Scientist: The target is a bacterial CENP-V/GFA domain-containing protein.

Target sequence: MTQPELPWEGGCRCGQVRLKVSARPLLAMACHCTGCQRMSSSAYSLSIAIPSDGFEVTQGEPVIGGMRDEKLKHYFCPSCMSWMFTRLEGLDWFVNLRLTMLDDASWFTPFVETWTSEKLPWAATPAKHSYAALPAMEDFEVLTKEYMGQG

Starting minibinder: GKKRMKYIIDKLEEMAKKFPGKDKKKFRKLLKKLIKALKAAEKGDDKAAKKVYKLMEELQKLLRKESPVAALAFAMYMMQLSHLMHERRN

This is the structural model for those sequences.
Amino acid sequence: MTQPELPWEGGCRCGQVRLKVSARPLLAMACHCTGCQRMSSSAYSLSIAIPSDGFEVTQGEPVIGGMRDEKLKHYFCPSCMSWMFTRLEGLDWFVNLRLTMLDDASWFTPFVETWTSEKLPWAATPAKHSYAALPAMEDFEVLTKEYMGQG
Amino acid sequence: GKKRMKYIIDKLEEMAKKFPGKDKKKFRKLLKKLIKALKAAEKGDDKAAKKVYKLMEELQKLLRKESPVAALAFAMYMMQLSHLMHERRN
């Protein structure tokens, strides 16, 4: 379960939008909330938090979709509608990348799972840390240090 | 929904009590304004919703000076709150 050497490349299902990751993720998560279930048509969404300095769209132009918000922007491929990443304007120093947009996601294991209080009854992940809602603020510091330290 | 909003607000209040930096008074004042704006935005006040993002930026800047990891955690909380506020759609 060792992260491959950077950089990592990825893209949408149809290949029109491509991206590159050049910084290690700060955290790896599975979110069970019902919003994520609907947005991903799945039991949960999978994501990694990437410092913005280490994230780049290298081909194509993603479009904003999903839930409309003045500052919270979900980005999709305009052709295949893959949900690719999320940004929060004004706090745009990290990107929440949808994990399966990476060309090689085989190394990934969710480290933290959130909103298990809303999970489908049969859904499970091998996440090391589980939360009925969200971690406390001080827990995030411990979690990110632990996650990044295991390498 | 309303339970998720309350949970996150409670966590922000805990953070305000434990803020270790020399800007503790400024941080607490801004956070109180943020919580008030979040509650108003939950009830559909669009002006309050815009104020939420401005206050989030100011708080983020203070947090980054003291703890980059705390600033990351705050930003992730704010992403979740922003998403939840728009799911409600009164």
């Amino acid at each position: 379960m060792t992260q491959p050497e950077l950089p990592w490349e990825g893209g949408c299902r149809c290949g029109q939008v491509r991206l590159k990751v050049s910084a290690r993720p700060l955290l790896a998560m599975a979110c069970h909330c019902t919003g994520c279930q609907r947005m991903s048509s799945s039991a949960y969404s999978l994501s990694i938090a990437i410092p913005s300095d280490g994230f780049e769209v290298t081909q194509g132009e993603p479009v904003i979709g999903g839930m409309r918000d003045e500052k919270l922007k979900h980005y999709f491929c305009p052709s295949c509608m893959s949900w690719m990443f999320t940004r929060l304007e004004g706090l745009d120093w990290f990107v929440n990348l949808r994990l399966t947009m990476l060309d090689d996601a085989s190394w990934f294991t969710p480290f933290v799972e959130t909103w298990t209080s809303e999970k489908l009854p049969w859904a499970a992940t091998p996440a090391k840390h589980s939360y009925a809602a969200l971690p406390a603020m001080e827990d995030f510091e411990v979690l990110t240090k632990e996650y990044m330290g295991q390498g | 929904g309303k339970k998720r909003m309350k949970y996150i607000i409670d966590k922000l209040e805990e953070m305000a009590k434990k803020f270790p930096g020399k800007d503790k008074k400024k941080f607490r004042k801004l956070l109180k304004k943020l919580i008030k704006a979040l509650k108003a935005a939950e009830k559909g006040d669009d002006k309050a919703a815009k104020k939420v993002y401005k206050l989030m930026e100011e708080l983020q800047k203070l947090l980054r000076k003291e703890s980059p990891v705390a600033a990351l955690a705050f930003a992730m909380y704010m992403m979740q709150l922003s998403h939840l506020m728009h799911e409600r759609r009164n």

Colleague: Every structure and verdict on binding here is a prediction from a modelled interface, not a measurement.

Scientist: What does Y53R+M56Y+H86Y do to the binder?

Colleague: It ranks about level with the start, which remains the incumbent. In helix 3, R53 trades tyrosine's hydrogen bond to target D69 for contact with target E89, while the larger Y56 reaches target K71, L88, G90 and L91. In helix 4, Y86 also gives up a bond to D69, but bonds to the target backbone at G66 and M67. Gains and losses may cancel.

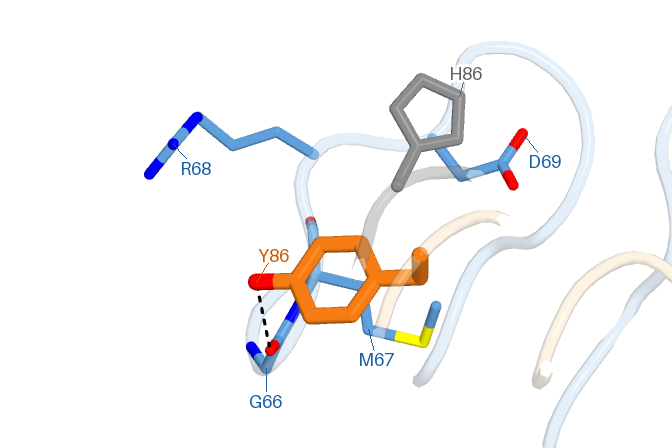
H86Y beside target G66, M67, R68 and D69, with the old side chain gray, the new one orange and target residues blue. Only one of the repeated predictions is pictured each time, with dashes for its possible hydrogen bonds; a bond that most other predictions lack is treated as absent in the text.

Scientist: What about L72Y+Y77A+M78R, all in helix 4?

Colleague: That mutant is a poorer predicted binder. In the incumbent, binder L72 nestles against target L26, W93 and F94, Y77 against target L134 and F140, and M78 grazes target L88. The mutant cannot be placed reliably, but added bulk, a missing ring or a new charge could each disturb this hydrophobic surface.

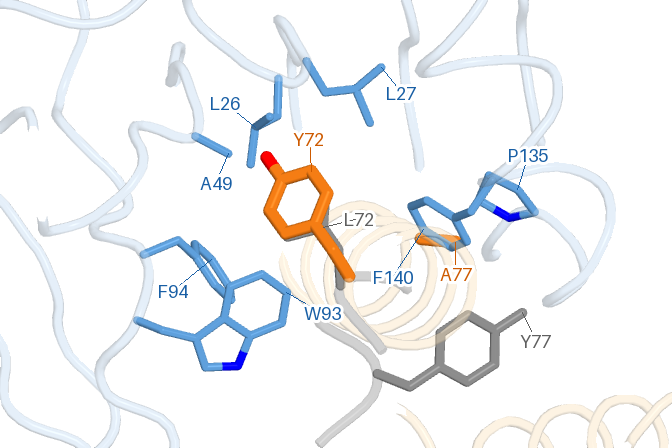
L72Y and Y77A overlaid on the incumbent's pose, near target L26, W93, F94 and F140.

Scientist: And E57N+F74L+Y77H?

Colleague: It underperforms in silico, and its placement is uncertain. The original E57 only skims target G90 and L91, whereas F74 meets target M137 and Y77 covers target L134 and F140. Shrinking both aromatic residues may cost hydrophobic contact.

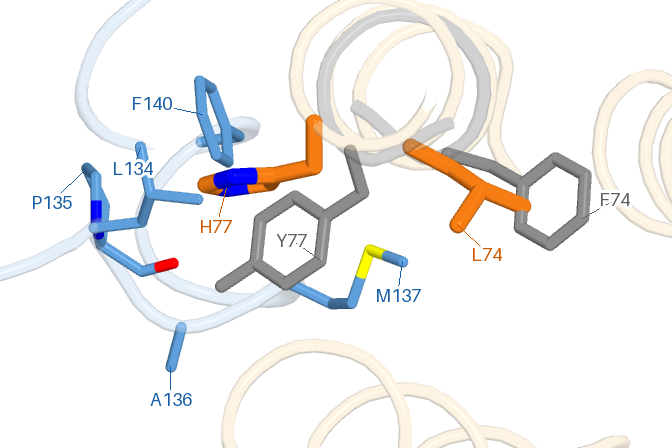
Y77H and F74L overlaid on the incumbent's pose, near target L134, M137 and F140.

Scientist: How does Y53R+Q60N+S82E fare?

Colleague: Predicted binding is essentially unchanged. N60, in helix 3, keeps glutamine's contact with target L91 and adds a hydrogen bond to target W93. However, positions 53 and 82 both lose hydrogen bonds to target D69, and E82 puts a negative charge near that aspartate, perhaps offsetting any gain.

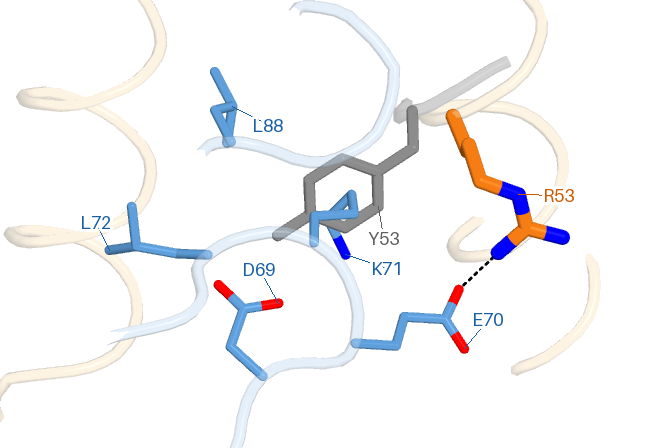
Y53R beside target D69, E70 and K71.

Scientist: What happens with R64F+L72M+F74P?

Colleague: It roughly ties, so the starting design stays. Binder M72 preserves leucine's hydrophobic partners and reaches target T144, but F64 loses arginine's contact with target W93, and P74 hardly reaches target M137. New contacts elsewhere, including a hydrogen bond from binder Q80 to target W115, may compensate.

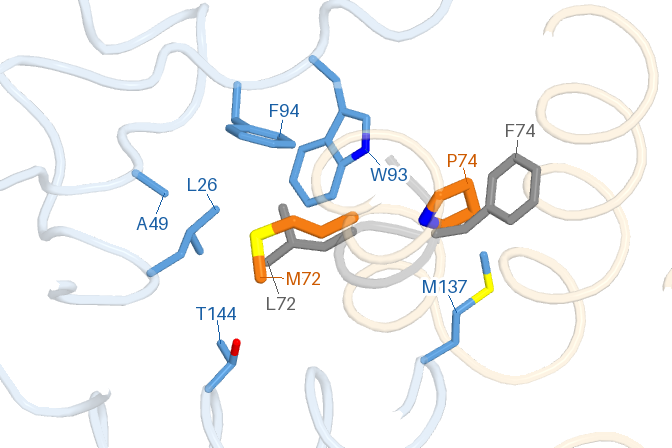
L72M and F74P among target L26, W93, F94, M137 and T144.

Scientist: And S82E+H83E+H86Y, toward the end of helix 4?

Colleague: This ranks better and becomes the incumbent. E82 lies against target K71, L72 and L88, E83 adds target L72 to its contact with M67, and Y86 rests on target M67 and R68. The hydrogen bonds from S82 and H86 disappear, and E82 sits near the like-charged target D69. Broader packing may outweigh those costs, but no single mutation can take the credit.

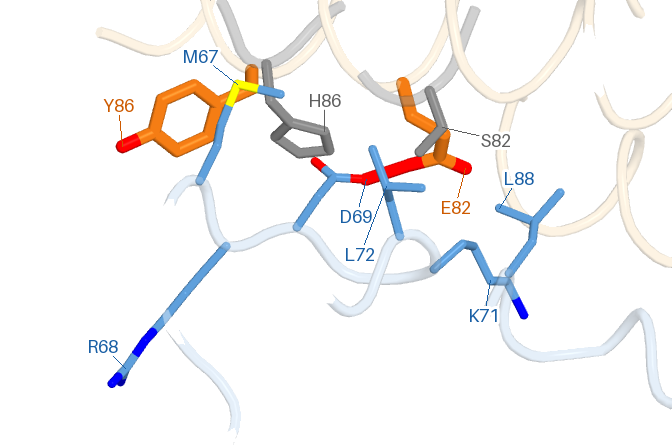
S82E and H86Y beside target M67, R68, D69, K71, L72 and L88.

Scientist: From there, what does A73N+Y77F+E82K do?

Colleague: It is far less likely to bind, by the model, and has no dependable pose. N73 puts a larger, polar group where alanine meets target M137 and F140. F77 lacks the hydroxyl for tyrosine's hydrogen bond to the target P135 backbone. K82 might suit target D69 but repel target K71. Any of these could contribute.

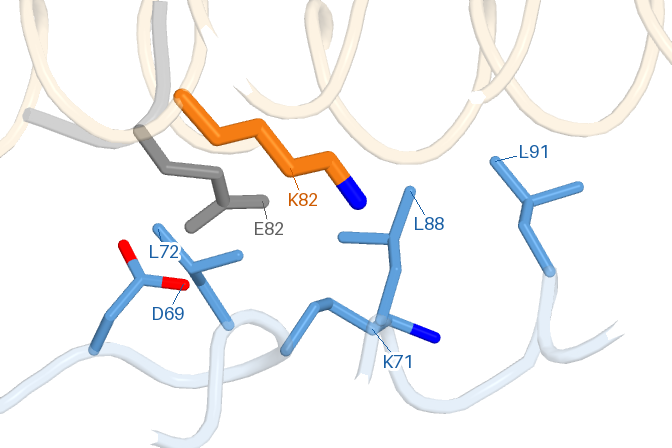
E82K near target D69, K71, L72 and L88.

Scientist: What about Y77L alone?

Colleague: It is predicted to weaken binding sharply. Binder Y77 touches target L134 and M137 while bonding to the P135 backbone. The mutant's contacts are uncertain, but leucine has neither ring nor hydroxyl, suggesting that hydrophobicity alone is insufficient here.

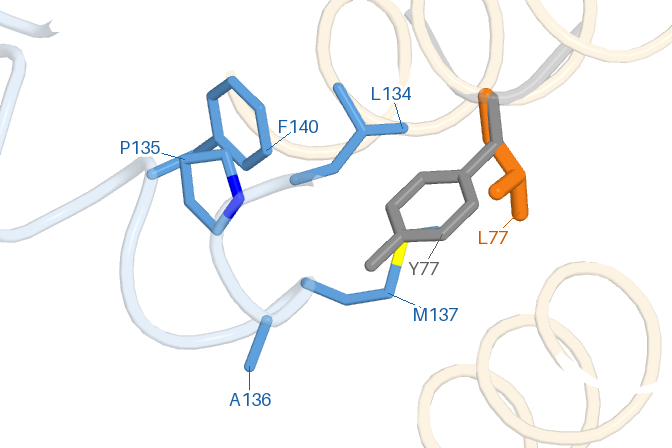
Y77L overlaid on the incumbent's pose, near target L134, P135 and M137.

Scientist: And Q80E, in helix 4?

Colleague: It ranks about the same and is not kept. Glutamate lies against target W115 as glutamine does and adds a hydrogen bond to it, while binder E82 loses target L88. The similar shape may be why the charge is tolerated.

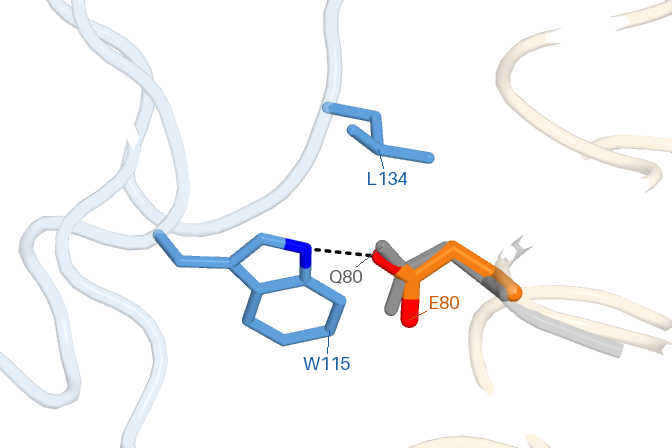
Q80E beside target W115 and L134.

Scientist: How does A73Q compare?

Colleague: It ranks far worse, with no trustworthy placement. Alanine's methyl group fits against target M137 and F140, and a longer, polar side chain probably cannot be accommodated there. That also fits the mutant containing A73N.

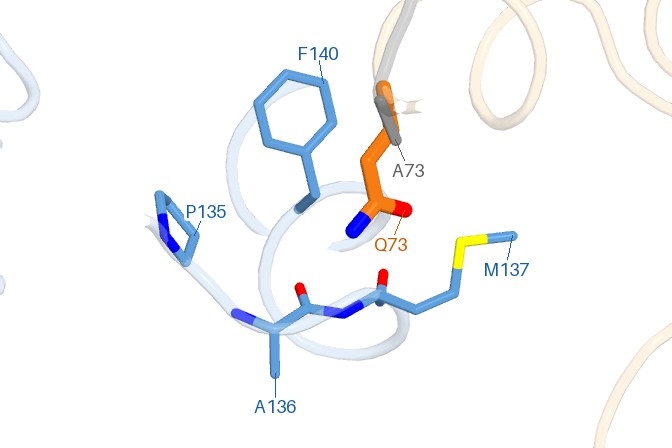
A73Q near target M137 and F140.

Scientist: What about Y7W+Y77F+Y86F?

Colleague: It underperforms in silico. In the incumbent, Y7 in helix 1 and Y77 hydrogen-bond to the target backbone at L134 and P135 respectively, and Y86 leans on target M67 and R68. All three hydroxyls go, so lost backbone bonds are a plausible cause, though the mutant's geometry is unresolved.

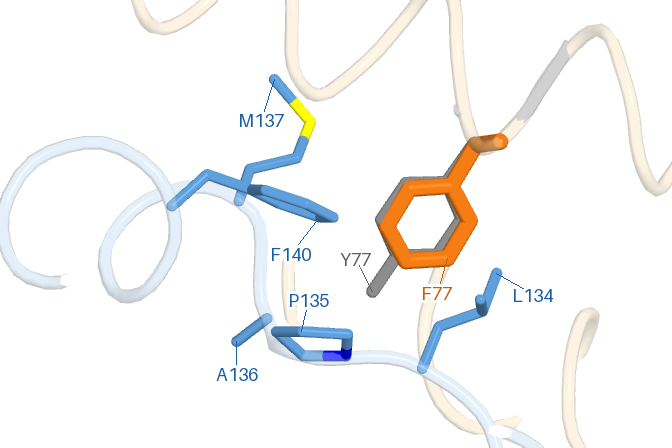
Y77F near target L134, P135, M137 and F140.

Scientist: And R4K+K11L, in helix 1?

Colleague: This is a better predicted binder, and both mutations carry forward. K4 retains arginine's salt bridge to target E118 and its contact with target W115. L11 settles against target A136, where lysine has no stable partner in the incumbent, and binder Y77 gains a bond to the target M137 backbone. The added hydrophobic contact may help, but neither mutation is tested alone.

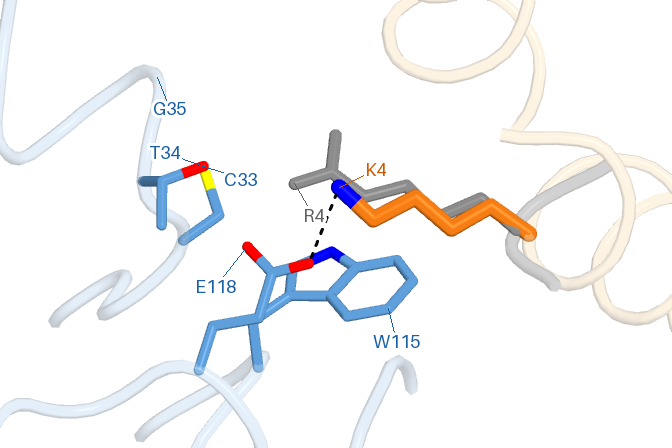
R4K beside target T34, W115 and E118.

Scientist: What does V69G do, near the start of helix 4?

Colleague: It is predicted to strengthen binding greatly and becomes the incumbent. Valine presses against target F140 and E141, which glycine only brushes. Meanwhile binder S67 gains a hydrogen bond to E141, A70 meets that same residue, and binder L72 reaches target L27, although Y53 loses its bond to target D69. Removing the branched side chain seems to let its neighbours sit closer.

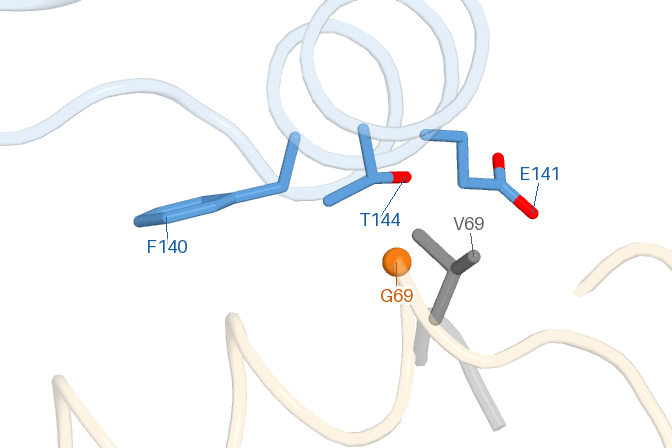
V69G beside target F140, E141 and T144.

Scientist: How about Q80H?

Colleague: Predicted binding hardly moves, so the incumbent stays. Histidine keeps contact with target W115 and adds target L134, but gives up glutamine's hydrogen bond to W115, apparently an even exchange.

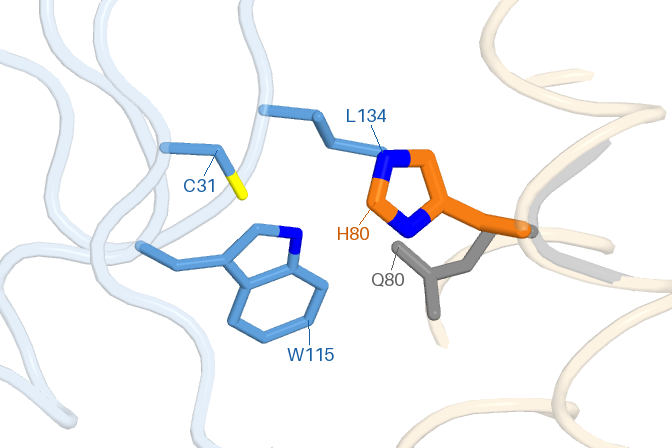
Q80H near target C31, W115 and L134.

Scientist: And D46F+Q60N+Q80H?

Colleague: It performs on a par in silico and is not adopted. Position 46, in helix 3, has no lasting target contact with either side chain. N60 again hydrogen-bonds to target W93, and H80 lies against target W115 and L134, without an evident net benefit.

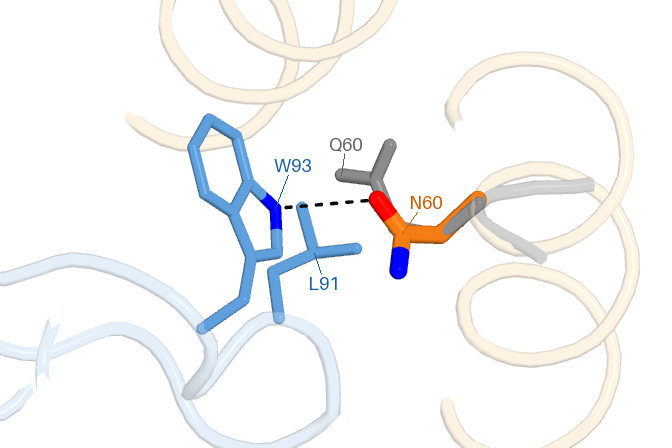
Q60N beside target L91 and W93.

Scientist: What about Y53R+E66K+Q80H?

Colleague: It outperforms the incumbent in silico and replaces it. R53 exchanges tyrosine's contacts with target K71 and G90 for a salt bridge to target E89. In helix 3, K66 replaces an unengaged glutamate, touching target M137 and pairing with target E141. H80 again meets target W115 and L134. Since Q80H alone is neutral, the new charge pairs are a plausible explanation, though neither is isolated and earlier mutants containing Y53R only tie.

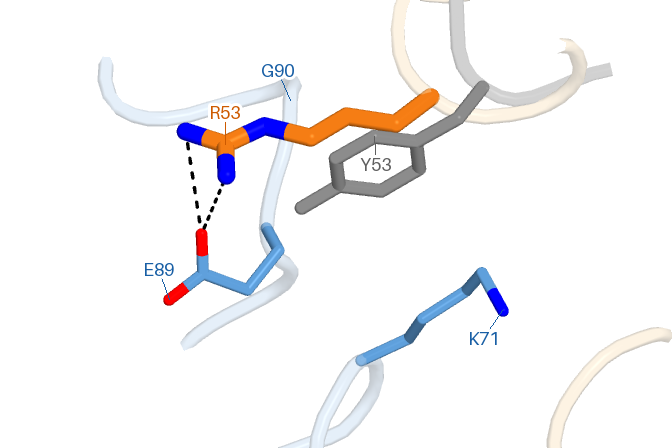
Y53R beside target K71, E89 and G90.

Scientist: Which design is best overall?

Colleague: That one, which ranks far better than the start and has a confidently predicted interface. It carries R4K+K11L+Y53R+E66K+V69G+Q80H+S82E+H83E+H86Y.

Final sequence: GKKKMKYIIDLLEEMAKKFPGKDKKKFRKLLKKLIKALKAAEKGDDKAAKKVRKLMEELQKLLRKKSPGAALAFAMYMMHLEELMYERRN

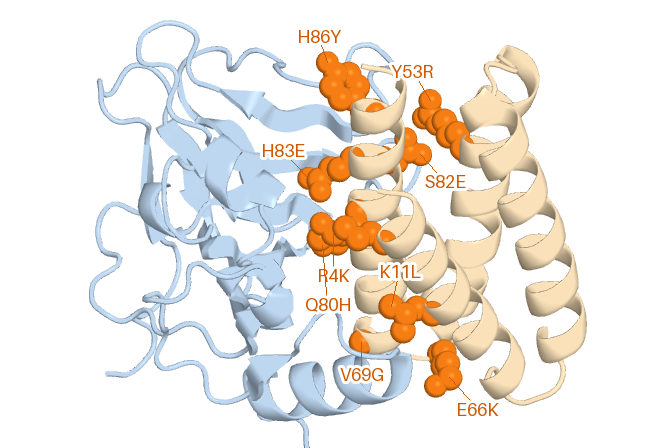
The final complex, with the target pale blue, the binder pale orange and side chains that differ from the start as orange spheres.

Scientist: So what does this target want from a binder?

Colleague: The predictions favor a hydrophobic face on helix 4, with binder L72, M76 and M79 covering the target surface around L88, F94 and F140. Within that helix they favor glycine at 69, a small alanine at 73, and tyrosine at 77, whose ring and hydroxyl combine packing with bonds to the target backbone. Position 80 is more permissive, accepting glutamine, glutamate or histidine beside target W115.

Around that core, the favored design sets positive binder residues against target glutamates: K4 with E118, K18 with E138, R53 with E89 and K66 with E141. Binder Y7 and L11 engage target L134, while E82, E83 and Y86, favored as a group, line the target stretch from M67 to L72.

The predictions argue against larger polar residues at 73, restoring valine at 69, or replacing Y77, since every mutant lacking that tyrosine ranks worse. They also caution against assuming that one extra hydrogen bond makes a better binder.